# Designing a helical minibinder against the Mapvirus tail terminator

How do you get a helical binder to hold a surface of strands and loops where greasy side chains lie among polar and charged ones? Burying nonpolar surface generally pays, but any polar group buried along with it needs a partner to replace the water it loses. That is the problem posed by this site on the tail terminator from Mapvirus.

Target sequence: MKTLLFPRPKLLARTFLKEQLPAFGADMPVEHRNPDPLPERWVRLDTESGPQTLGTLDVFITAYIYNKRDSSQAEEDSGLVRSLMHDAPGVAIPYPGGPADFPWVVRSRHISGPSDLGDEDLPGASMYRVITQWTLHYLKEIST

Starting binder, 64 residues: NRKKREREVKDFMKEVEEQLKSLIKDVGDLGINEPSKFTPRQLKKYRHFKRMVILLEEMKELLQ

Backbone model:
């Protein structure tokens, strides 16, 4: 019986953004939760897995783009994140235990955003939300 | 089960064909057999297409 393991979506998206953002002057923390202490700008990622097809996995990647004080910067950063996530197919992303120079994202579909939502837990900070659907290549087959 | 998986392979094959058509249109008179002459953008499309072909082959093996 063939069972497939997939790359961890949050780790993959974090790695992708950490590698892509600096070229646009947007080197900022990309984390699974808000950093402590809070920096001036950062991205928080969340993921939700969708349907698996033969050899691929659909995932929803939610990015929350924050700026502590500058709402225009948060808006600009969110537009950049939207574009980078959409253009991910074909881009090599390092992944622990995976092949070198591997383009894990087979397809990307824009779902929503940037949406100006703010965060009730961080009054005074700006937050934009971007949702992208990625289709991921499998990592490896597991034998039982 | 198997019919659903066969449909998934056919659907992905159509995506591979669309990527090939897009690549052919993008490279124009060069053709797809001269990747050393591609711009970085064209090379990205070429490598993406090649990975999709490999994935299609892997999907067929998984199907059996």
């Amino acid at each position: 019986m063939k069972t497939l393991l997939f790359p961890r979506p949050k780790l993959l998206a974090r790695t992708f953004l950490k590698e892509q953002l600096p070229a646009f002057g947007a080197d900022m923390p990309v984390e699974h939760r808000n950093p402590d202490p809070l920096p001036e700008r950062w991205v928080r990622l969340d993921t939700e897995s969708g349907p698996q097809t033969l050899g691929t996995l659909d995932v929803f990647i939610t990015a929350y783009i924050y700026n502590k004080r500058d709402s225009s910067q948060a808006e600009e950063d969110s537009g950049l994140v939207r574009s980078l996530m959409h253009d991910a197919p074909g881009v090599a992303i390092p992944y622990p235990g995976g092949p070198a120079d591997f383009p894990w994202v087979v397809r990307s579909r824009h779902i929503s955003g940037p949406s100006d939502l703010g965060d009730e837990d961080l009054p005074g900070a700006s937050m934009y939300r971007v949702i992208t659907q990625w289709t991921l290549h499998y990592l490896k087959e597991i034998s039982t | 089960n198997r019919k659903k998986r066969e449909r998934e392979v056919k659907d992905f094959m159509k995506e591979v064909e669309e990527q090939l058509k897009s690549l052919i249109k993008d490279v124009g008179d060069l053709g797809i057999n001269e990747p050393s002459k591609f711009t970085p953008r064209q090379l990205k499309k070429y490598r993406h297409f090649k990975r999709m072909v490999i994935l299609l082959e892997e999907m067929k093996e998984l199907l059996q």

The structures here are computed rather than measured, and so are the changes in binding, which come from how a structure predictor rates each variant's interface.

At the start, the binder's first helix lies against target T53, L54, V106 and R107. Its second helix runs from the target loops around P89 and P103, past H137 and Y138, to K2, L4 and L54. All edits are to the binder, and each variant is built on and compared with the working design, meaning the best one so far.

## L55R, E58Q and E61D

With L55R, E58Q and E61D, the variant comes out behind in the prediction. In the starting binder, L55 rests against target V106, H137 and Y138, E58 hydrogen-bonds to the latter two, and E61 reaches target K2 through a backbone hydrogen bond. The variant has no reliable placement, so its new contacts are unknown. Arginine may be a poor fit for leucine's partly nonpolar seat.

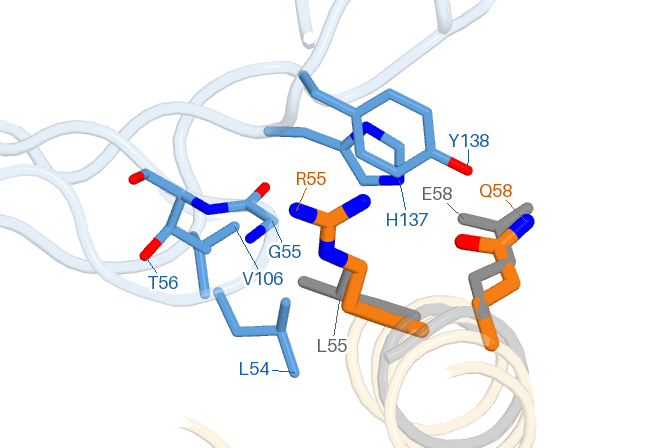
L55R and E58Q overlaid on the earlier pose near target V106, H137 and Y138, with old side chains gray, new ones orange and target residues blue. Here and below, any dashes link polar atoms that lie close in one sampled model; some don't hold up in repeat predictions, and the text doesn't count them.

## M13E, D29S and E61K

Combining M13E, D29S and E61K leaves the prediction about level. Neither M13 in the first helix nor D29 in a loop has a steady target contact, and E61's backbone bond need not depend on its side chain. That could explain the indifference, though the variant's pose is uncertain. The starting binder stays.

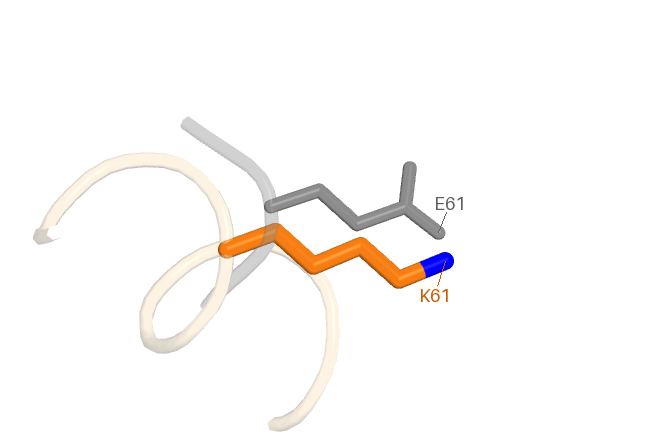
E61K, with no target residue close enough to draw.

## E15N, K44H and E58Y

E15N, K44H and E58Y put the design behind in the prediction. Asparagine lacks the charge for E15's salt bridge to target R107. Histidine is shorter than K44, which hydrogen-bonds to the backbone of target D87, and tyrosine is much bulkier than E58. Without a trustworthy pose, any of them could be responsible.

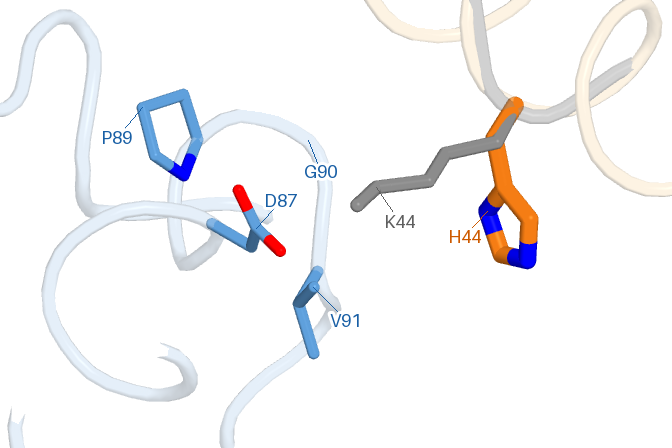
K44H overlaid on the earlier pose, beside target D87, P89 and G90.

## R5F

R5F alone falls behind in the prediction. R5, early in the first helix, lies against target L54, so phenylalanine might seem a natural partner. The model cannot place the variant with confidence, however. Perhaps this spot prefers a flexible chain with a polar tip to a rigid ring.

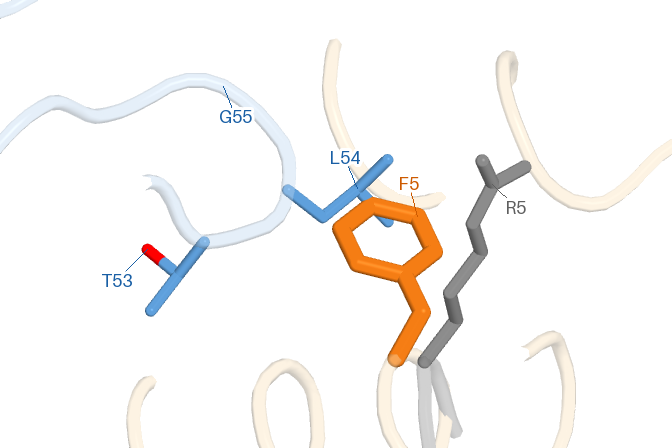
R5F overlaid on the earlier pose, near target T53, L54 and G55.

## E8Y, H48F and R51H

Together, E8Y, H48F and R51H come out ahead in the prediction and give a new working design. Y8 keeps E8's packing on target T53 but hydrogen-bonds to target T56 instead of the L54 backbone. F48 gives up histidine's hydrogen bond to the target V106 backbone and extends its packing from target P89 and G90 to P103 and V106. H51 keeps arginine's contact with target F102 and P103 and adds H137.

Elsewhere, binder M52 takes up contact with target V106 as F12 leaves it, K44 loses its hydrogen bond, and L55 leaves target Y138. Rings generally sit well against prolines and other rings, which may explain the gain, but no edit can be credited individually.

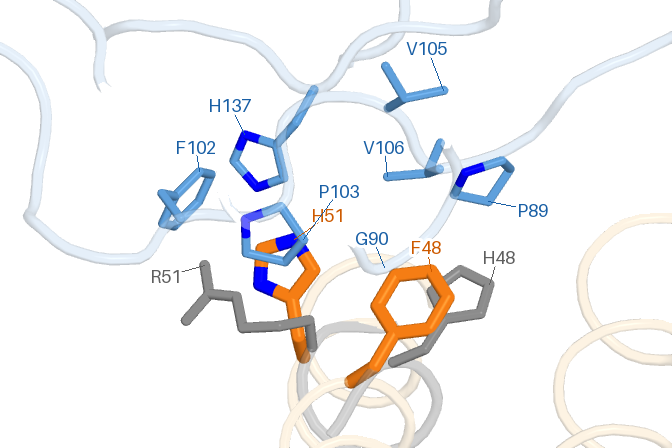
H48F and R51H among target P89, G90, F102, P103, V106 and H137.

## M59W

M59W lands far behind in the prediction. M59, in the second helix, leans on target L54, and with tryptophan there no convincing pose emerges. The large, rigid indole may not fit where a slender methionine does.

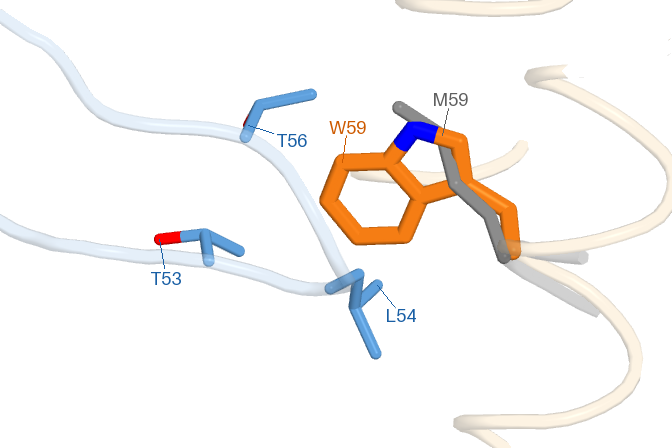
M59W overlaid on the earlier pose, by target T53, L54 and T56.

## E58P

With E58P, the design drops far behind in the prediction. E58 both touches and hydrogen-bonds to target Y138. Proline cannot offer that bond, and its lack of a backbone NH tends to break helices. Either could matter, and the pose is too uncertain to say which.

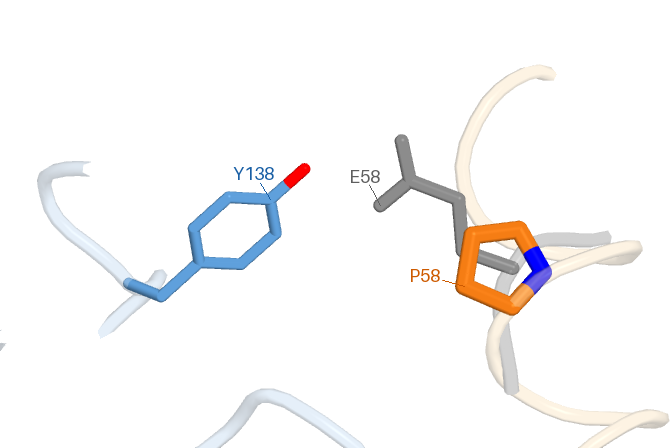
E58P overlaid on the earlier pose, next to target Y138.

## R7K, T39S and H51F

The variant with R7K, T39S and H51F trails by a wide margin in the prediction, and its placement is unclear. R7 and T39 have no steady target contact, and their edits are conservative. Suspicion therefore falls on replacing H51, against target F102, P103 and H137, with a larger, nonpolar ring, though that edit is not tested alone.

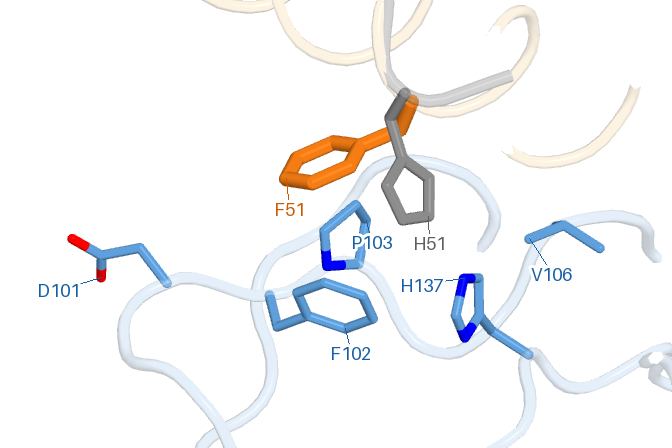
H51F overlaid on the earlier pose, near target F102, P103 and H137.

## R5K, Y8K and E15D

R5K, Y8K and E15D come out far behind in the prediction. No dependable pose shows what the new residues do. Lysine at position 8 removes the ring lying on target T53 and the hydroxyl available to target T56. Aspartate keeps E15's charge but may be too short to reach target R107.

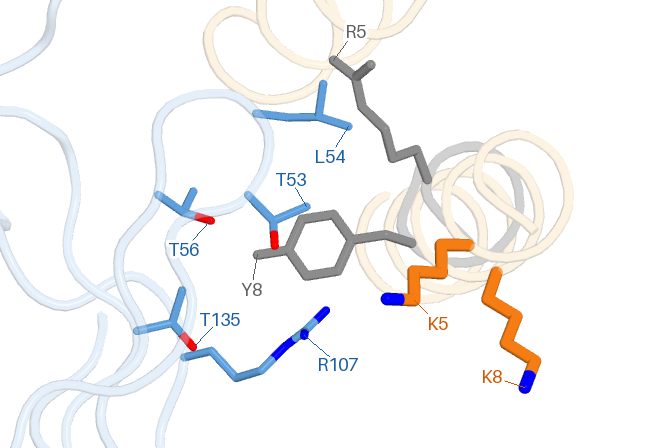
Y8K and R5K overlaid on the earlier pose, near target T53, L54, T56 and R107.

## R5Q, Y8R and L63A

For R5Q, Y8R and L63A, the prediction is again far behind, with the binder's position unresolved. R5 rests on target L54, which L63 only grazes. The likelier cost is trading Y8's fit at target T53 and T56 for a positive, flexible side chain, though the edits cannot be separated.

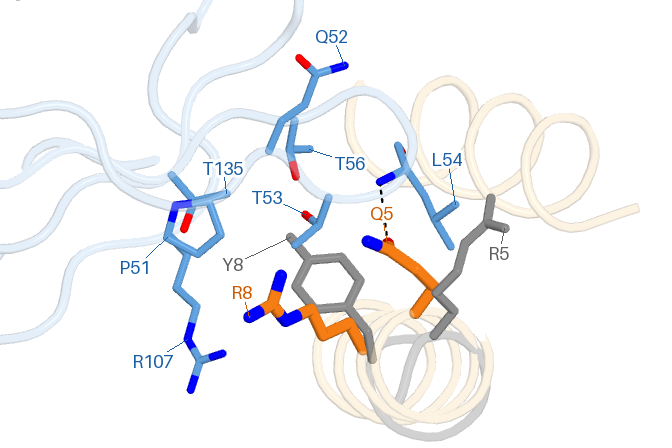
Y8R and R5Q near target T53, L54, T56 and R107.

## F48L

F48L comes out about even in the prediction. Leucine still covers target P89, G90 and V106 but misses P103. Binder K44 regains its bond to the target D87 backbone and Y8 picks up target L54, while M52 loses target V106 and E15 packs less against target R107. Nonpolar bulk seems to suffice at position 48, aromatic or not. The working design keeps F48.

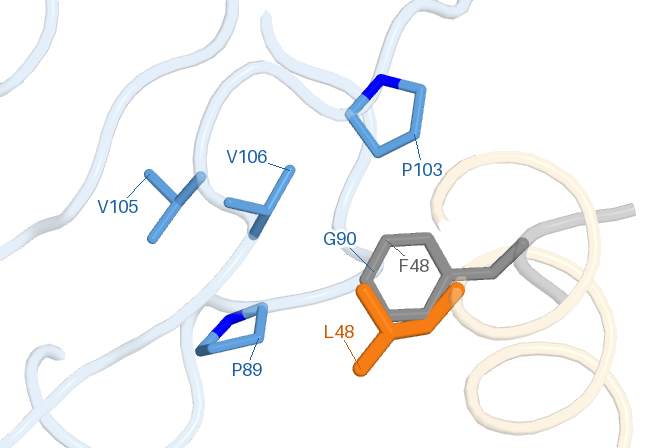
F48L beside target P89, G90, P103 and V106.

## M59I

M59I leaves the design far behind in the prediction. Isoleucine is hydrophobic and close to methionine in size, yet the pose becomes unreliable. It branches near the backbone and suits helices less well. Taken with M59W, this suggests that packing against target L54 depends on methionine's unbranched, adaptable shape.

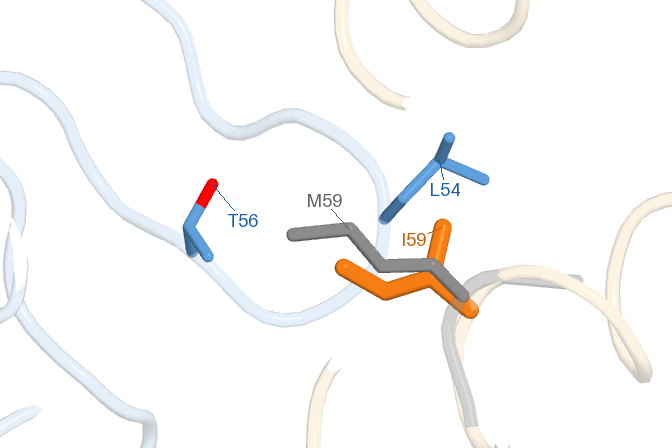
M59I overlaid on the earlier pose, by target L54 and T56.

## Y8Q, F48H and H51R

Making Y8Q, F48H and H51R sends the variant far behind in the prediction, with no well-defined pose. Positions 48 and 51 revert to their starting residues, and position 8 loses the ring that covers target T53. This supports the value of Y8, F48 and H51 as a group without ranking them.

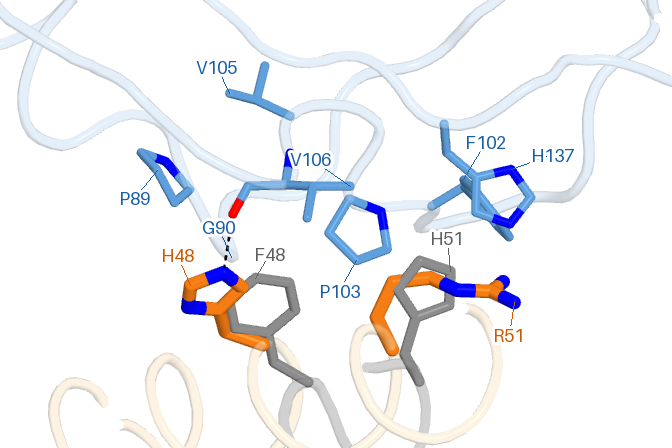
F48H and H51R among target P89, G90, F102, P103 and V106.

## K44E, M59A and L62A

K44E, M59A and L62A fall far behind in the prediction. K44 only brushes target G90, but M59 and L62 both press on target L54. Alanines probably leave that leucine poorly covered, although the model offers no firm pose and the charge reversal could contribute.

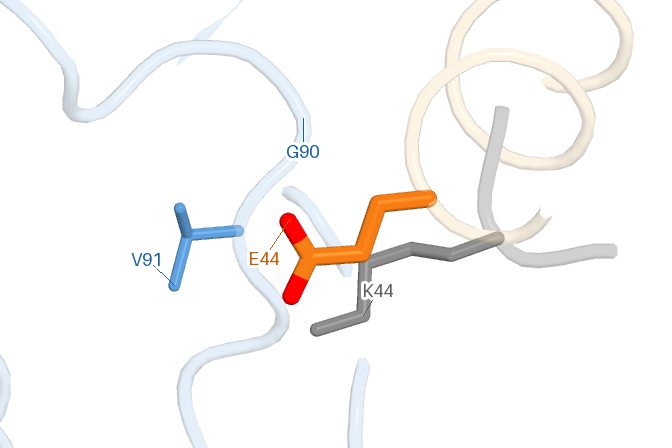
K44E near target G90 and V91.

## E61R

E61R moves ahead in the prediction and is carried forward. By now E61, near the end of the second helix, has no steady target contact, whereas arginine forms a salt bridge with target E141. Like charges also end up close, R61 to target K2 and E58 to target E141, but the bridge apparently outweighs them. The earlier E61K variant shows no such gain, though it has a different background and other edits.

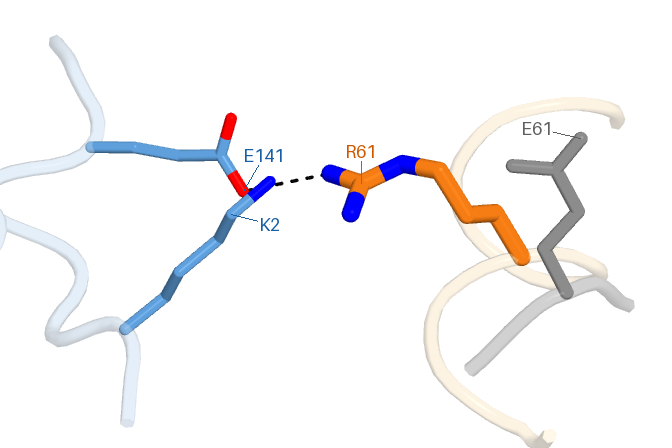
E61R with target K2 and E141.

## E15W, F48Q and R61K

The set E15W, F48Q and R61K ends up far behind in the prediction, and cannot be placed reliably. Tryptophan removes the charge that pairs with target R107, and glutamine brings a polar amide to the nonpolar patch around target P89 and V106. Lysine stays positive but may not match arginine's reach toward target E141.

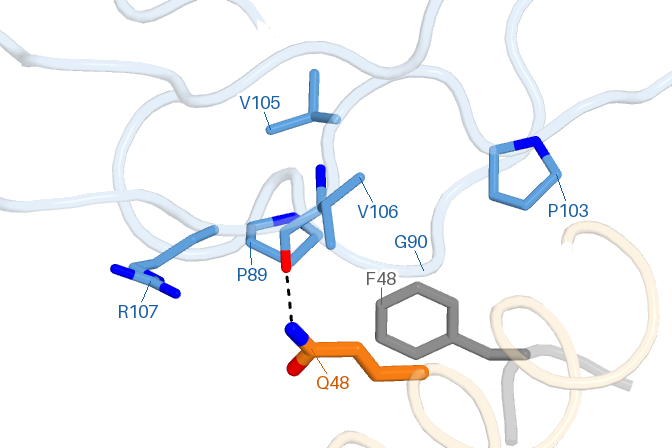
F48Q near target P89, G90, P103 and V106.

## R5Q, M52L and I54A

With R5Q, M52L and I54A, the variant pulls ahead in the prediction and becomes the working design. Q5 still lies on target L54, L52 still lies on target V106, and binder position 54 has no steady target contact before or after. Binder H51 gains a hydrogen bond to the target P103 backbone, and E58 recovers its bond to target Y138.

The edited residues' own contacts do not explain the gain. Leucine and alanine both favor helices and might help seat the second helix. R5Q's presence here also suggests it is not the main fault in the earlier variant with Y8R.

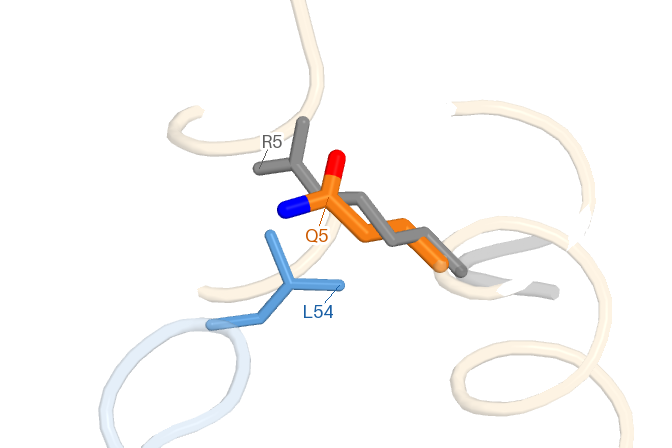
R5Q beside target L54.

## Q5L, E58K and M59L

Q5L, E58K and M59L come out far behind in the prediction, with the pose in doubt. Lysine at position 58 could in principle attract target E141, but it replaces the acceptor that bonds to target Y138. The leucines alter the packing on target L54, and earlier results hint that position 5 dislikes greasy residues and position 59 dislikes branching.

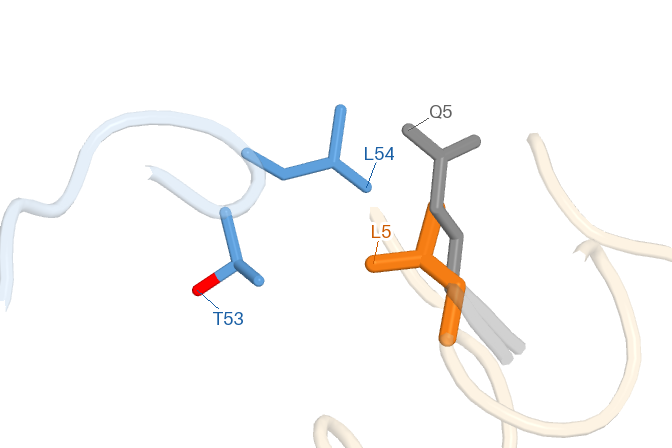
Q5L near target T53 and L54.

## What this target wants from a binder

The best design carries R5Q, E8Y, H48F, R51H, M52L, I54A and E61R. It is far ahead of the start in the prediction and has a confidently modelled interface.

Final sequence: NRKKQERYVKDFMKEVEEQLKSLIKDVGDLGINEPSKFTPRQLKKYRFFKHLVALLEEMKRLLQ

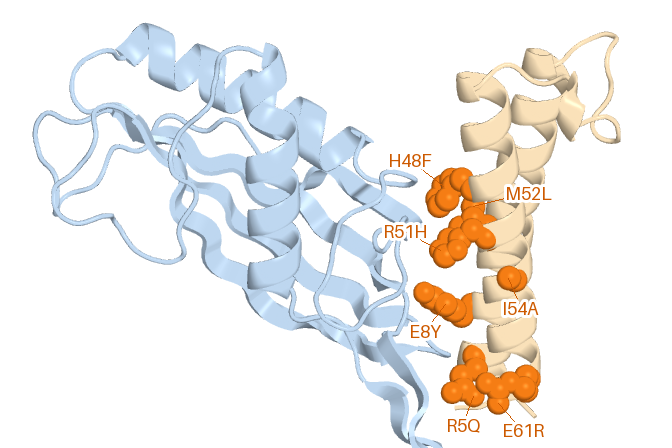
The whole final complex, with the target pale blue, the binder pale orange and side chains that differ from the start as orange spheres.

The predictions favor covering two largely nonpolar areas. At the first, binder F48, L52 and L55 gather around target V106, and position 48, which also covers target P89 and G90, accepts phenylalanine or leucine. Next door, histidine at position 51 packs on target F102 and P103 while hydrogen-bonding to the backbone. At the second, binder Q5, M59 and L62 surround target L54, with tyrosine at position 8 engaging target T53 and T56. Methionine at position 59 beats both replacements tested alone.

Around these areas, the predictions favor long polar side chains with specific partners: binder E15 for target R107, E58 for target Y138 and R61 for target E141. Of these, only R61's benefit is isolated by a single edit.

They argue against tryptophan or isoleucine at position 59, proline at 58 and, in the starting background, phenylalanine at 5. On the weaker evidence of combined edits, they also discourage positive charge at 8 or 55, polar residues at 48, phenylalanine at 51 and trimming the side chains that cover target L54.